# Nanobody binding to an Acetobacteraceae transglycosylase SLT domain protein

The target is a transglycosylase SLT domain-containing protein from Acetobacteraceae, possibly a single domain of it. The site combines a mostly helical surface with a short strand and nearby loops.

Target sequence: MAVAYASCMIFVASLYHLPPRVLPAILGVENGRNGMVRHNSNGTDDLGVMQVNTLWLGPIAQFTHATPQSVYRNLLTEPCYNISAAGAIMRLYLNESHGDLMRAVGNYHSHTIALNLAYQQRVLGAARLLFQNGGH

Starting nanobody: QVQLVESGGALVQPGGSLRLSCAASGRTFSDLLMNWYRQAPGKEREWVANIYPLSDFAFYEDSVKGRFTISRDDARNTVYLQMNSLKPEDTAVYYCAAVLLVGGRLIDYWGQGTQVTVSS

A model of the two together, with the target as the first chain:
């Protein structure tokens, strides 16, 4: 099975100590593509490959000593930059949930319990589809 | 906690201009993604514009591009909407809204609204 952006996802998972199947499974649910913008009802956008929410612009800009505009552009147009941001976000959520992986995965979508749980099931389904032939 | 108060709504003639203000109170104005929404009678609320923290980086709904400009003044904890070339279809209650990210959680705040009427 080909996994999109496999080299980048392996590197990012190693960098942030994430299980190697997490980012590909999230991509499977988000169905994001480089250059893709999804507008949200709260005035935020979801950007690019991993559909990173633009409320993360501030924290990323501060951490990288960049402007929100350059972060927005990079998240939109640079696949590995985008995947790296998603990996960092997942590491924060894992820390927040004290290692509860599925809670952290649900939080990638929402901290609202009902939406979190629904997202967990979608990600589990995507992981089963992507990796049903075992760990290659 | 953030509180938002809009002001500056008025009756104006078509082609006129108006500037709305939204004063924010609370501890975190410079961290807020600020939005303007509007709601015409009998219609759903629609997004108008936003402006990202610590910048002049902003986006606009297509029908207002080139006519409306959003800006922020961090020293005054205020966001503005400059509305030029006003049309009758711009008639609505305009709402200021903010989104804040705290520990990965999204928190929304809303103002009470200010009425804009464009009529001859």
């Amino acid at each position: 099975m080909a996994v999109a952006y496999a080299s980048c996802m392996i590197f990012v998972a190693s960098l942030y100590h994430l299980p190697p199947r997490v980012l590909p499974a999230i991509l499977g649910v988000e169905n994001g593509r480089n250059g893709m913008v999804r507008h949200n009802s709260n005035g935020t956008d979801d950007l690019g490959v991993m559909q990173v929410n633009t409320l993360w612009l501030g924290p990323i800009a501060q951490f990288t000593h960049a402007t929100p505009q350059s972060v927005y552009r990079n998240l939109l147009t640079e696949p590995c930059y985008n995947i790296s941001a998603a990996g960092a976000i997942m590491r924060l959520y894992l820390n927040e949930s004290h290692g509860d992986l599925m809670r952290a995965v649900g939080n990638y979508h929402s901290h609202t319990i009902a939406l979190n749980l629904a997202y967990q099931q979608r990600v589990l389904g995507a992981a089963r589809l992507l990796f049903q032939n075992g760990g290659h | 906690q953030v509180q938002l108060v809009e002001s500056g709504g008025a009756l104006v003639q078509p082609g006129g201009s108006l500037r709305l203000s939204c004063a924010a109170s609370g501890r975190t104005f410079s961290d807020l993604l600020m939005n303007w929404y509007r709601q015409a009678p009998g219609k759903e609320r629609e997004w108008v514009a936003n402006i990202y923290p610590l910048s002049d980086f902003a986006f606009y709904e297509d029908s207002v591009k080139g006519r409306f400009t959003i800006s922020r003044d961090d020293a005054r904890n205020t966001v503005y909407l400059q509305m030029n070339s006003l049309k009758p279809e711009d008639t609505a209650v305009y709402y200021c809204a903010a989104v804040l990210l705290v520990g990965g959680r999204l928190i929304d705040y809303w103002g009470q609204g200010t009425q804009v009427t464009v009529s001859s």

All structures here are computed, so every effect on binding is a prediction rather than a measurement. Numbering runs sequentially along each chain and follows no antibody scheme.

At the start, the binder's CDR2 lies against target Gly43, Thr54, Leu57, Pro68, Gln69 and Tyr72. CDR3 covers target Leu55 and Trp56 and reaches Tyr93 and His111, while CDR1 and the framework meet the target stretch from Ser41 to Thr44. Each variant is made from, and compared with, the best design so far, called the working design.

## CDR2 against the strand and helices

The Asn50Tyr variant scores far below the working design. Binder Asn50 hydrogen-bonds to the backbone of target Gly43, and with tyrosine there the nanobody has no reliable modelled placement. The ring is probably too long for a bond that a short amide makes.

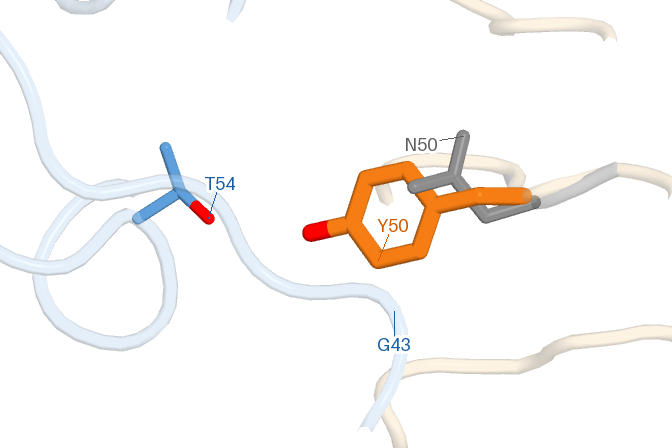
Asn50Tyr overlaid on the earlier pose near target Gly43 and Thr54, with the old side chain gray, the new one orange and target residues blue. Each close-up shows one of several predicted models, with close polar atoms joined by dashes; the text goes by what most predictions agree on, which may be fewer bonds.

Phe57Thr also lands far below. The binder's phenylalanine rests on target Leu57, Pro68, Gln69 and Tyr72, whereas the threonine variant cannot be positioned with confidence. A small, partly polar side chain likely leaves much of this broad patch uncovered.

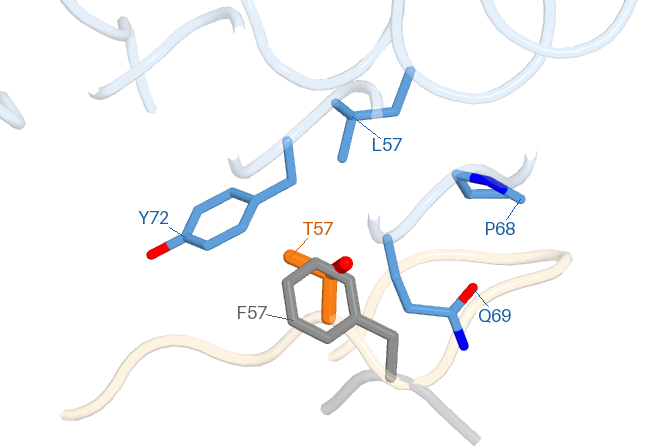
Phe57Thr with target Leu57, Pro68, Gln69 and Tyr72.

With Tyr52Glu, the design scores far below the working one. Binder Tyr52 hydrogen-bonds to target Thr54 and lays its ring against Thr54 and Leu57. Glutamate leaves the binding mode uncertain, plausibly because it removes the ring and brings a charge to a partly nonpolar surface.

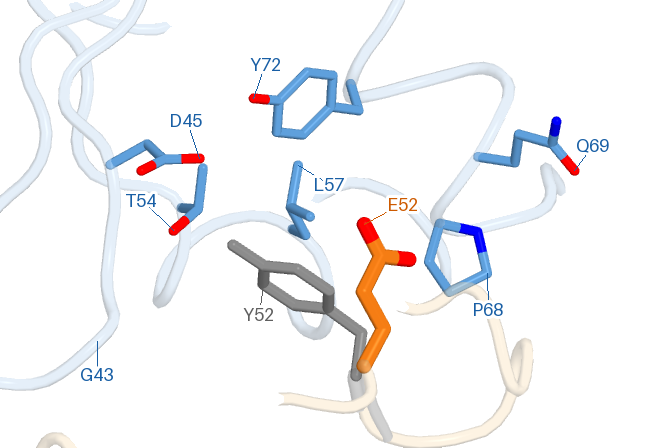
Tyr52Glu overlaid on the earlier pose, with target residues including Thr54 and Leu57.

Phe57Tyr scores far below as well. It adds only a hydroxyl to the ring that sits among target Leu57, Pro68, Gln69 and Tyr72, yet no dependable complex emerges. The patch may lack room or a partner for a polar tip.

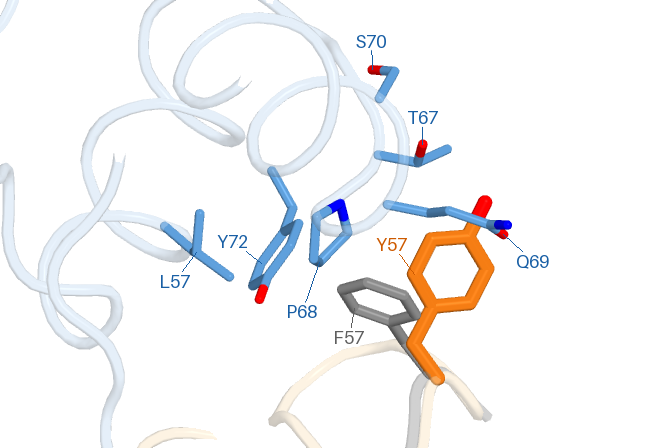
Phe57Tyr overlaid on the earlier pose, with target residues including Leu57, Pro68, Gln69 and Tyr72.

## CDR3 around target Trp56 and His111

Leu101Phe scores far above the working design and is carried forward. The binder's leucine contacts target Leu55 and Trp56; phenylalanine keeps both and extends to Pro59, suggesting that a broad ring fills this hydrophobic surface better.

Changes elsewhere may contribute. Binder Arg105 gains a salt bridge to target Glu96, and binder Trp47 settles against target Asn42. Meanwhile, binder Leu33 leaves target Leu55, and binder Asn35 and Tyr37 lose their hydrogen bonds to the target backbone at Asn42 and Ser41, respectively.

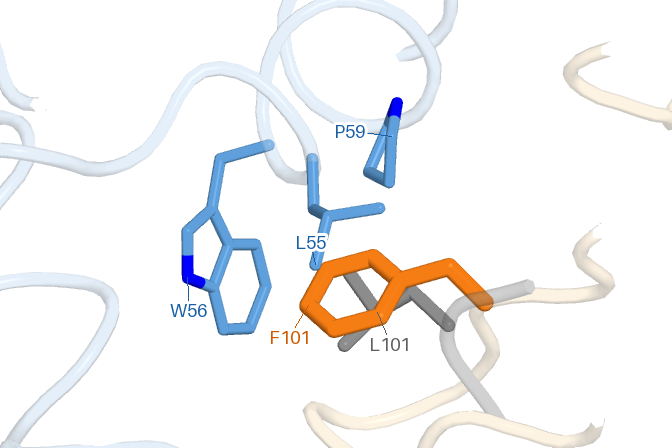
Leu101Phe with target Leu55, Trp56 and Pro59.

Arg105Pro falls far below the new working design. The arginine pairs with target Glu96 and leans on His111, and the proline variant has no trustworthy placement. Proline cannot supply the charge, and its rigid backbone may also distort CDR3.

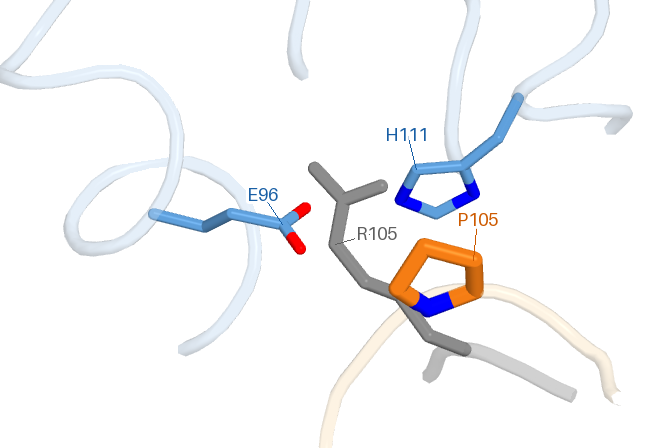
Arg105Pro with target Glu96 and His111.

## The rim near target Gln62

Asp31Glu scores about level with the working design and is not kept. In CDR1, Asp31 only grazes target Gln62, and glutamate makes no lasting contact. Binder Phe101 loses touch with target Pro59, but exchanging one acid for another at the rim appears to matter little overall.

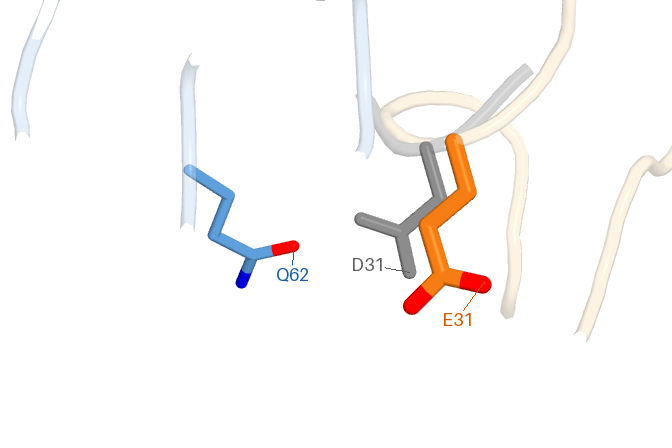
Asp31Glu with target Gln62.

The Leu54Arg variant scores above the working design and replaces it. Leucine at this CDR2 position has no persistent contact with the target, while arginine just reaches target Gln62. A long polar side chain may suit an exposed edge better, though so faint a contact does not fully explain the gain.

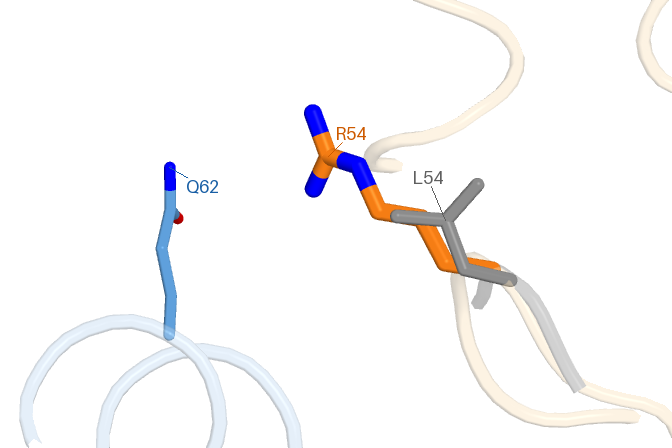
Leu54Arg with target Gln62.

## Along CDR3 and CDR2

Gly103Asn comes in far below the working design. The binder's glycine brushes target Trp56, Leu92, Tyr93 and Glu96. Asparagine makes similarly light contacts, with target His111 in place of Leu92, and the backbone of binder Gly104 gains a hydrogen bond to that histidine. These changes do not explain the drop; the loop may need a backbone shape that glycine adopts more easily.

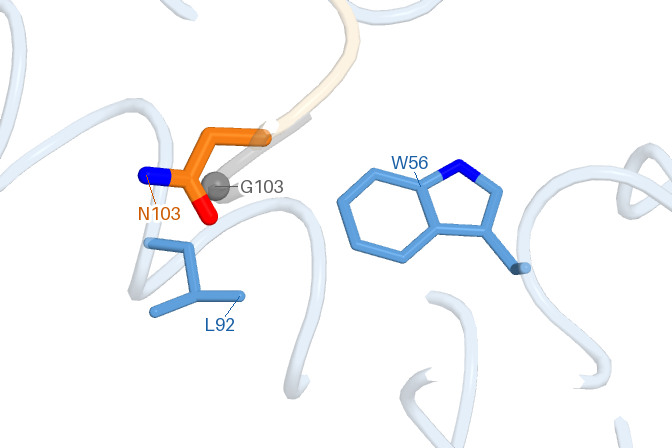
Gly103Asn with target Trp56 and Leu92.

Tyr52His scores far below the working design. Tyrosine's hydrogen bond to target Thr54 and its packing against Thr54 and Leu57 give way to an unresolved binding mode. Histidine is aromatic and can hydrogen-bond, but is probably too short and polar to do both jobs here.

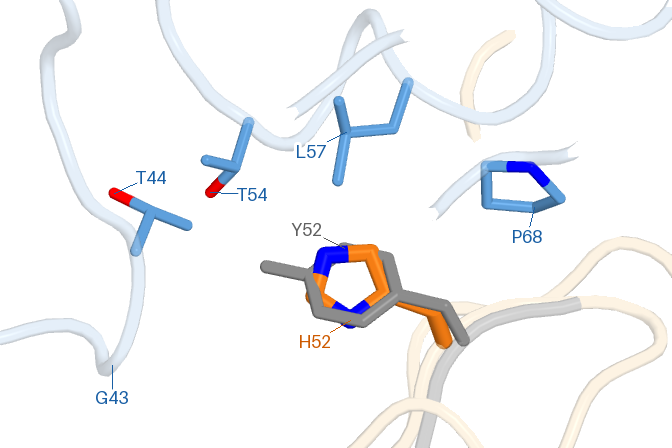
Tyr52His with target Gly43, Thr44, Thr54, Leu57 and Pro68.

Asn50Tyr, now made alongside binder Arg54 and Phe101, again scores far below. It removes the amide that bonds to the backbone of target Gly43, and the complex is once more uncertain. The intervening edits do not appear to make room for a ring.

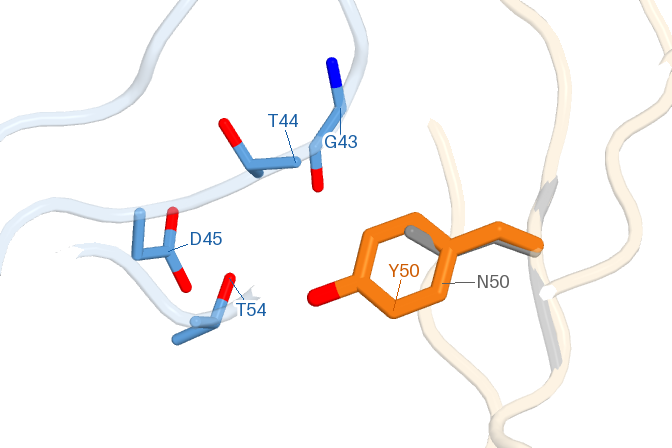
Asn50Tyr overlaid on the earlier pose, with target Gly43, Thr44, Asp45 and Thr54.

Leu106Tyr scores above the working design and joins Leu54Arg/Leu101Phe in it. The CDR3 leucine sits against target Leu55, which tyrosine only skims. The contacts therefore do not account for the improvement.

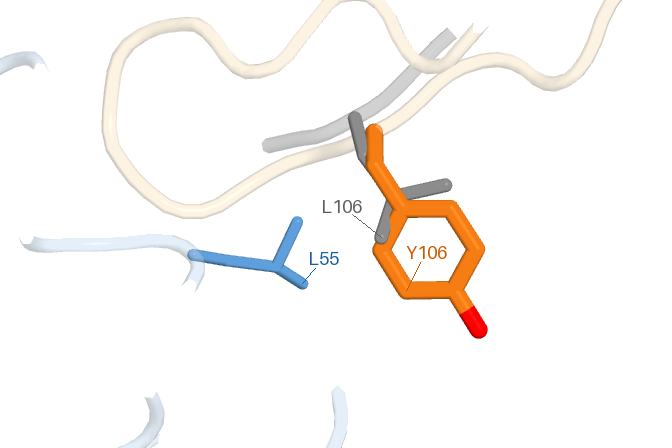
Leu106Tyr with target Leu55.

Phe101Leu, a return to the starting residue, scores far below the working design. Leucine holds target Leu55 and Trp56 but misses Pro59. The salt bridge from binder Arg105 to target Glu96 disappears, as does the packing of binder Trp47 and Ser55 against target Asn42 and Pro68, respectively.

Binder Asn35 and Tyr37 recover their bonds to the target backbone, and binder Tyr106 closes onto target Leu55, without making up the loss. This largely mirrors Leu101Phe and suggests that the ring influences how the whole nanobody sits.

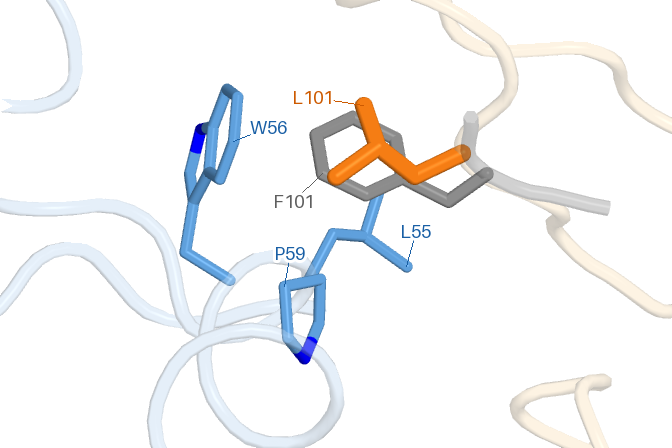
Phe101Leu with target Leu55, Trp56 and Pro59.

Tyr52Lys puts the design far below the working one. Where tyrosine engages target Thr54 and Leu57, lysine yields no convincing arrangement. Since glutamate and histidine fare similarly, the likely problem is losing tyrosine's shape and hydroxyl, whatever the replacement's charge.

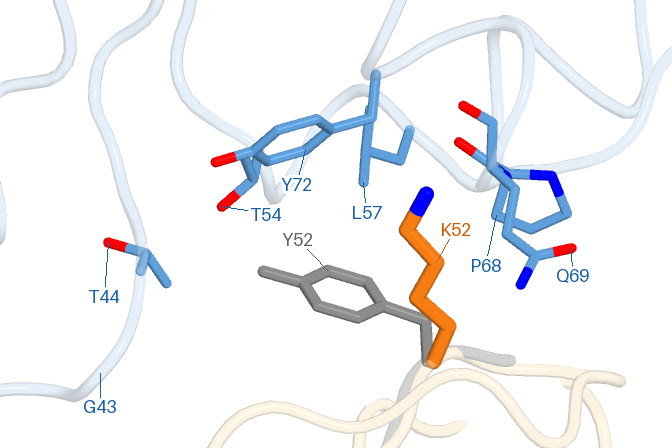
Tyr52Lys overlaid on the earlier pose, with target residues including Thr54 and Leu57.

## Around target Pro68 and Asn42

The Ser55Thr variant scores far below the working design. Binder Ser55 fits against target Pro68, and with threonine the nanobody's position becomes doubtful. The extra methyl group may crowd this close approach or strain the CDR2 turn.

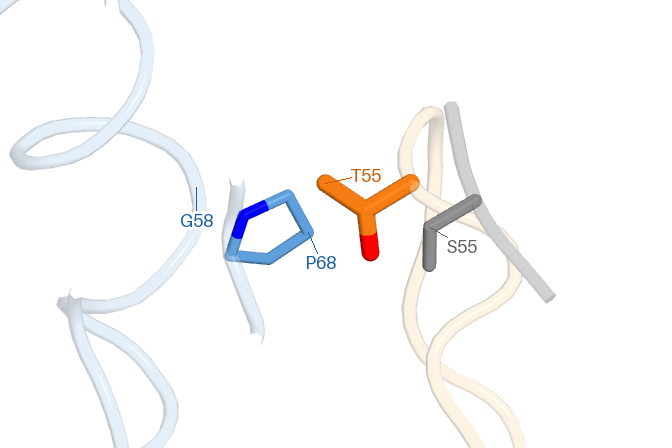
Ser55Thr with target Gly58 and Pro68.

Asn35Tyr scores below the working design. Binder Asn35 has only marginal contact with target Asn42, while tyrosine hydrogen-bonds to that residue's backbone. The new bond does not explain the decline; accommodating the larger ring may cost more than the bond returns.

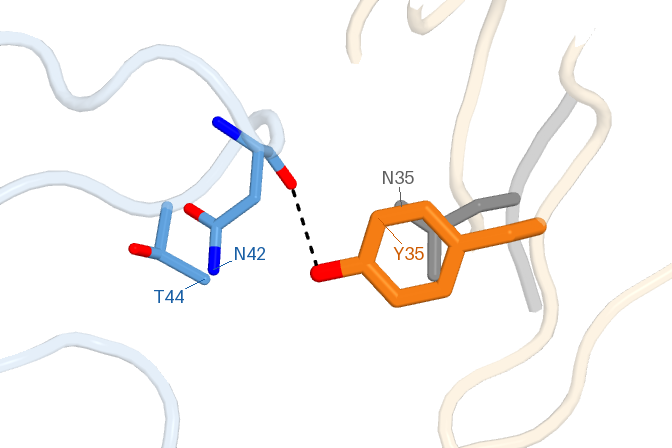
Asn35Tyr with target Asn42 and Thr44.

With Phe57Leu, the design scores below the working one. The new leucine keeps contact with target Pro68 and Gln69 but loses target Leu57 and Tyr72. It seems to offer suitable nonpolar chemistry with too little surface to span the patch.

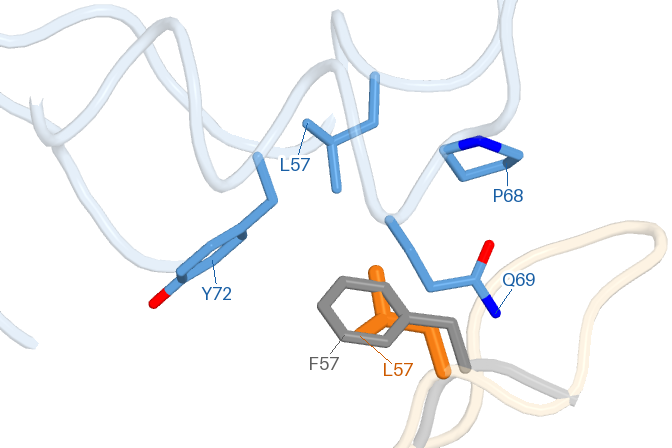
Phe57Leu with target Leu57, Pro68, Gln69 and Tyr72.

## The whole interface

The best design overall is Leu54Arg/Leu101Phe/Leu106Tyr. It scores far above the start, and its interface is predicted with confidence.

Final sequence: QVQLVESGGALVQPGGSLRLSCAASGRTFSDLLMNWYRQAPGKEREWVANIYPRSDFAFYEDSVKGRFTISRDDARNTVYLQMNSLKPEDTAVYYCAAVLFVGGRYIDYWGQGTQVTVSS

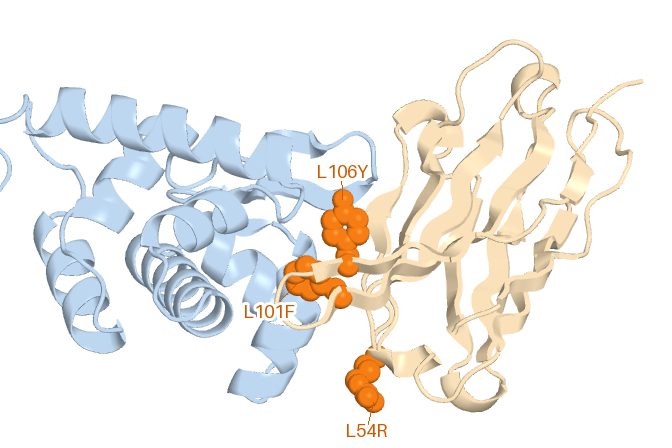
The final complex, with the target pale blue, the binder pale orange and the side chains changed by Leu54Arg/Leu101Phe/Leu106Tyr as orange spheres.

The predictions favor aromatic side chains matched to separate patches of the target. Binder position 101 prefers phenylalanine to leucine over target Leu55, Trp56 and Pro59. Position 57 prefers a nonpolar ring spanning target Leu57, Pro68, Gln69 and Tyr72, and position 52 prefers tyrosine, which both covers and hydrogen-bonds to target Thr54.

The favored polar contacts are a short amide at binder position 50 for the backbone of target Gly43, and arginine at 105 for target Glu96 and His111. Binder Tyr37 and Trp47 also meet target Asn42, and binder Phe59 rests on target Tyr72, although no variant tests them. Binder Arg54 and Tyr106 improve predicted binding despite little direct contact.

The predictions disfavor added bulk at binder Asn35, Asn50, Ser55 and Gly103, and proline at 105. They also weigh against a charged side chain or histidine at binder position 52, and against a smaller or hydroxyl-bearing side chain at 57.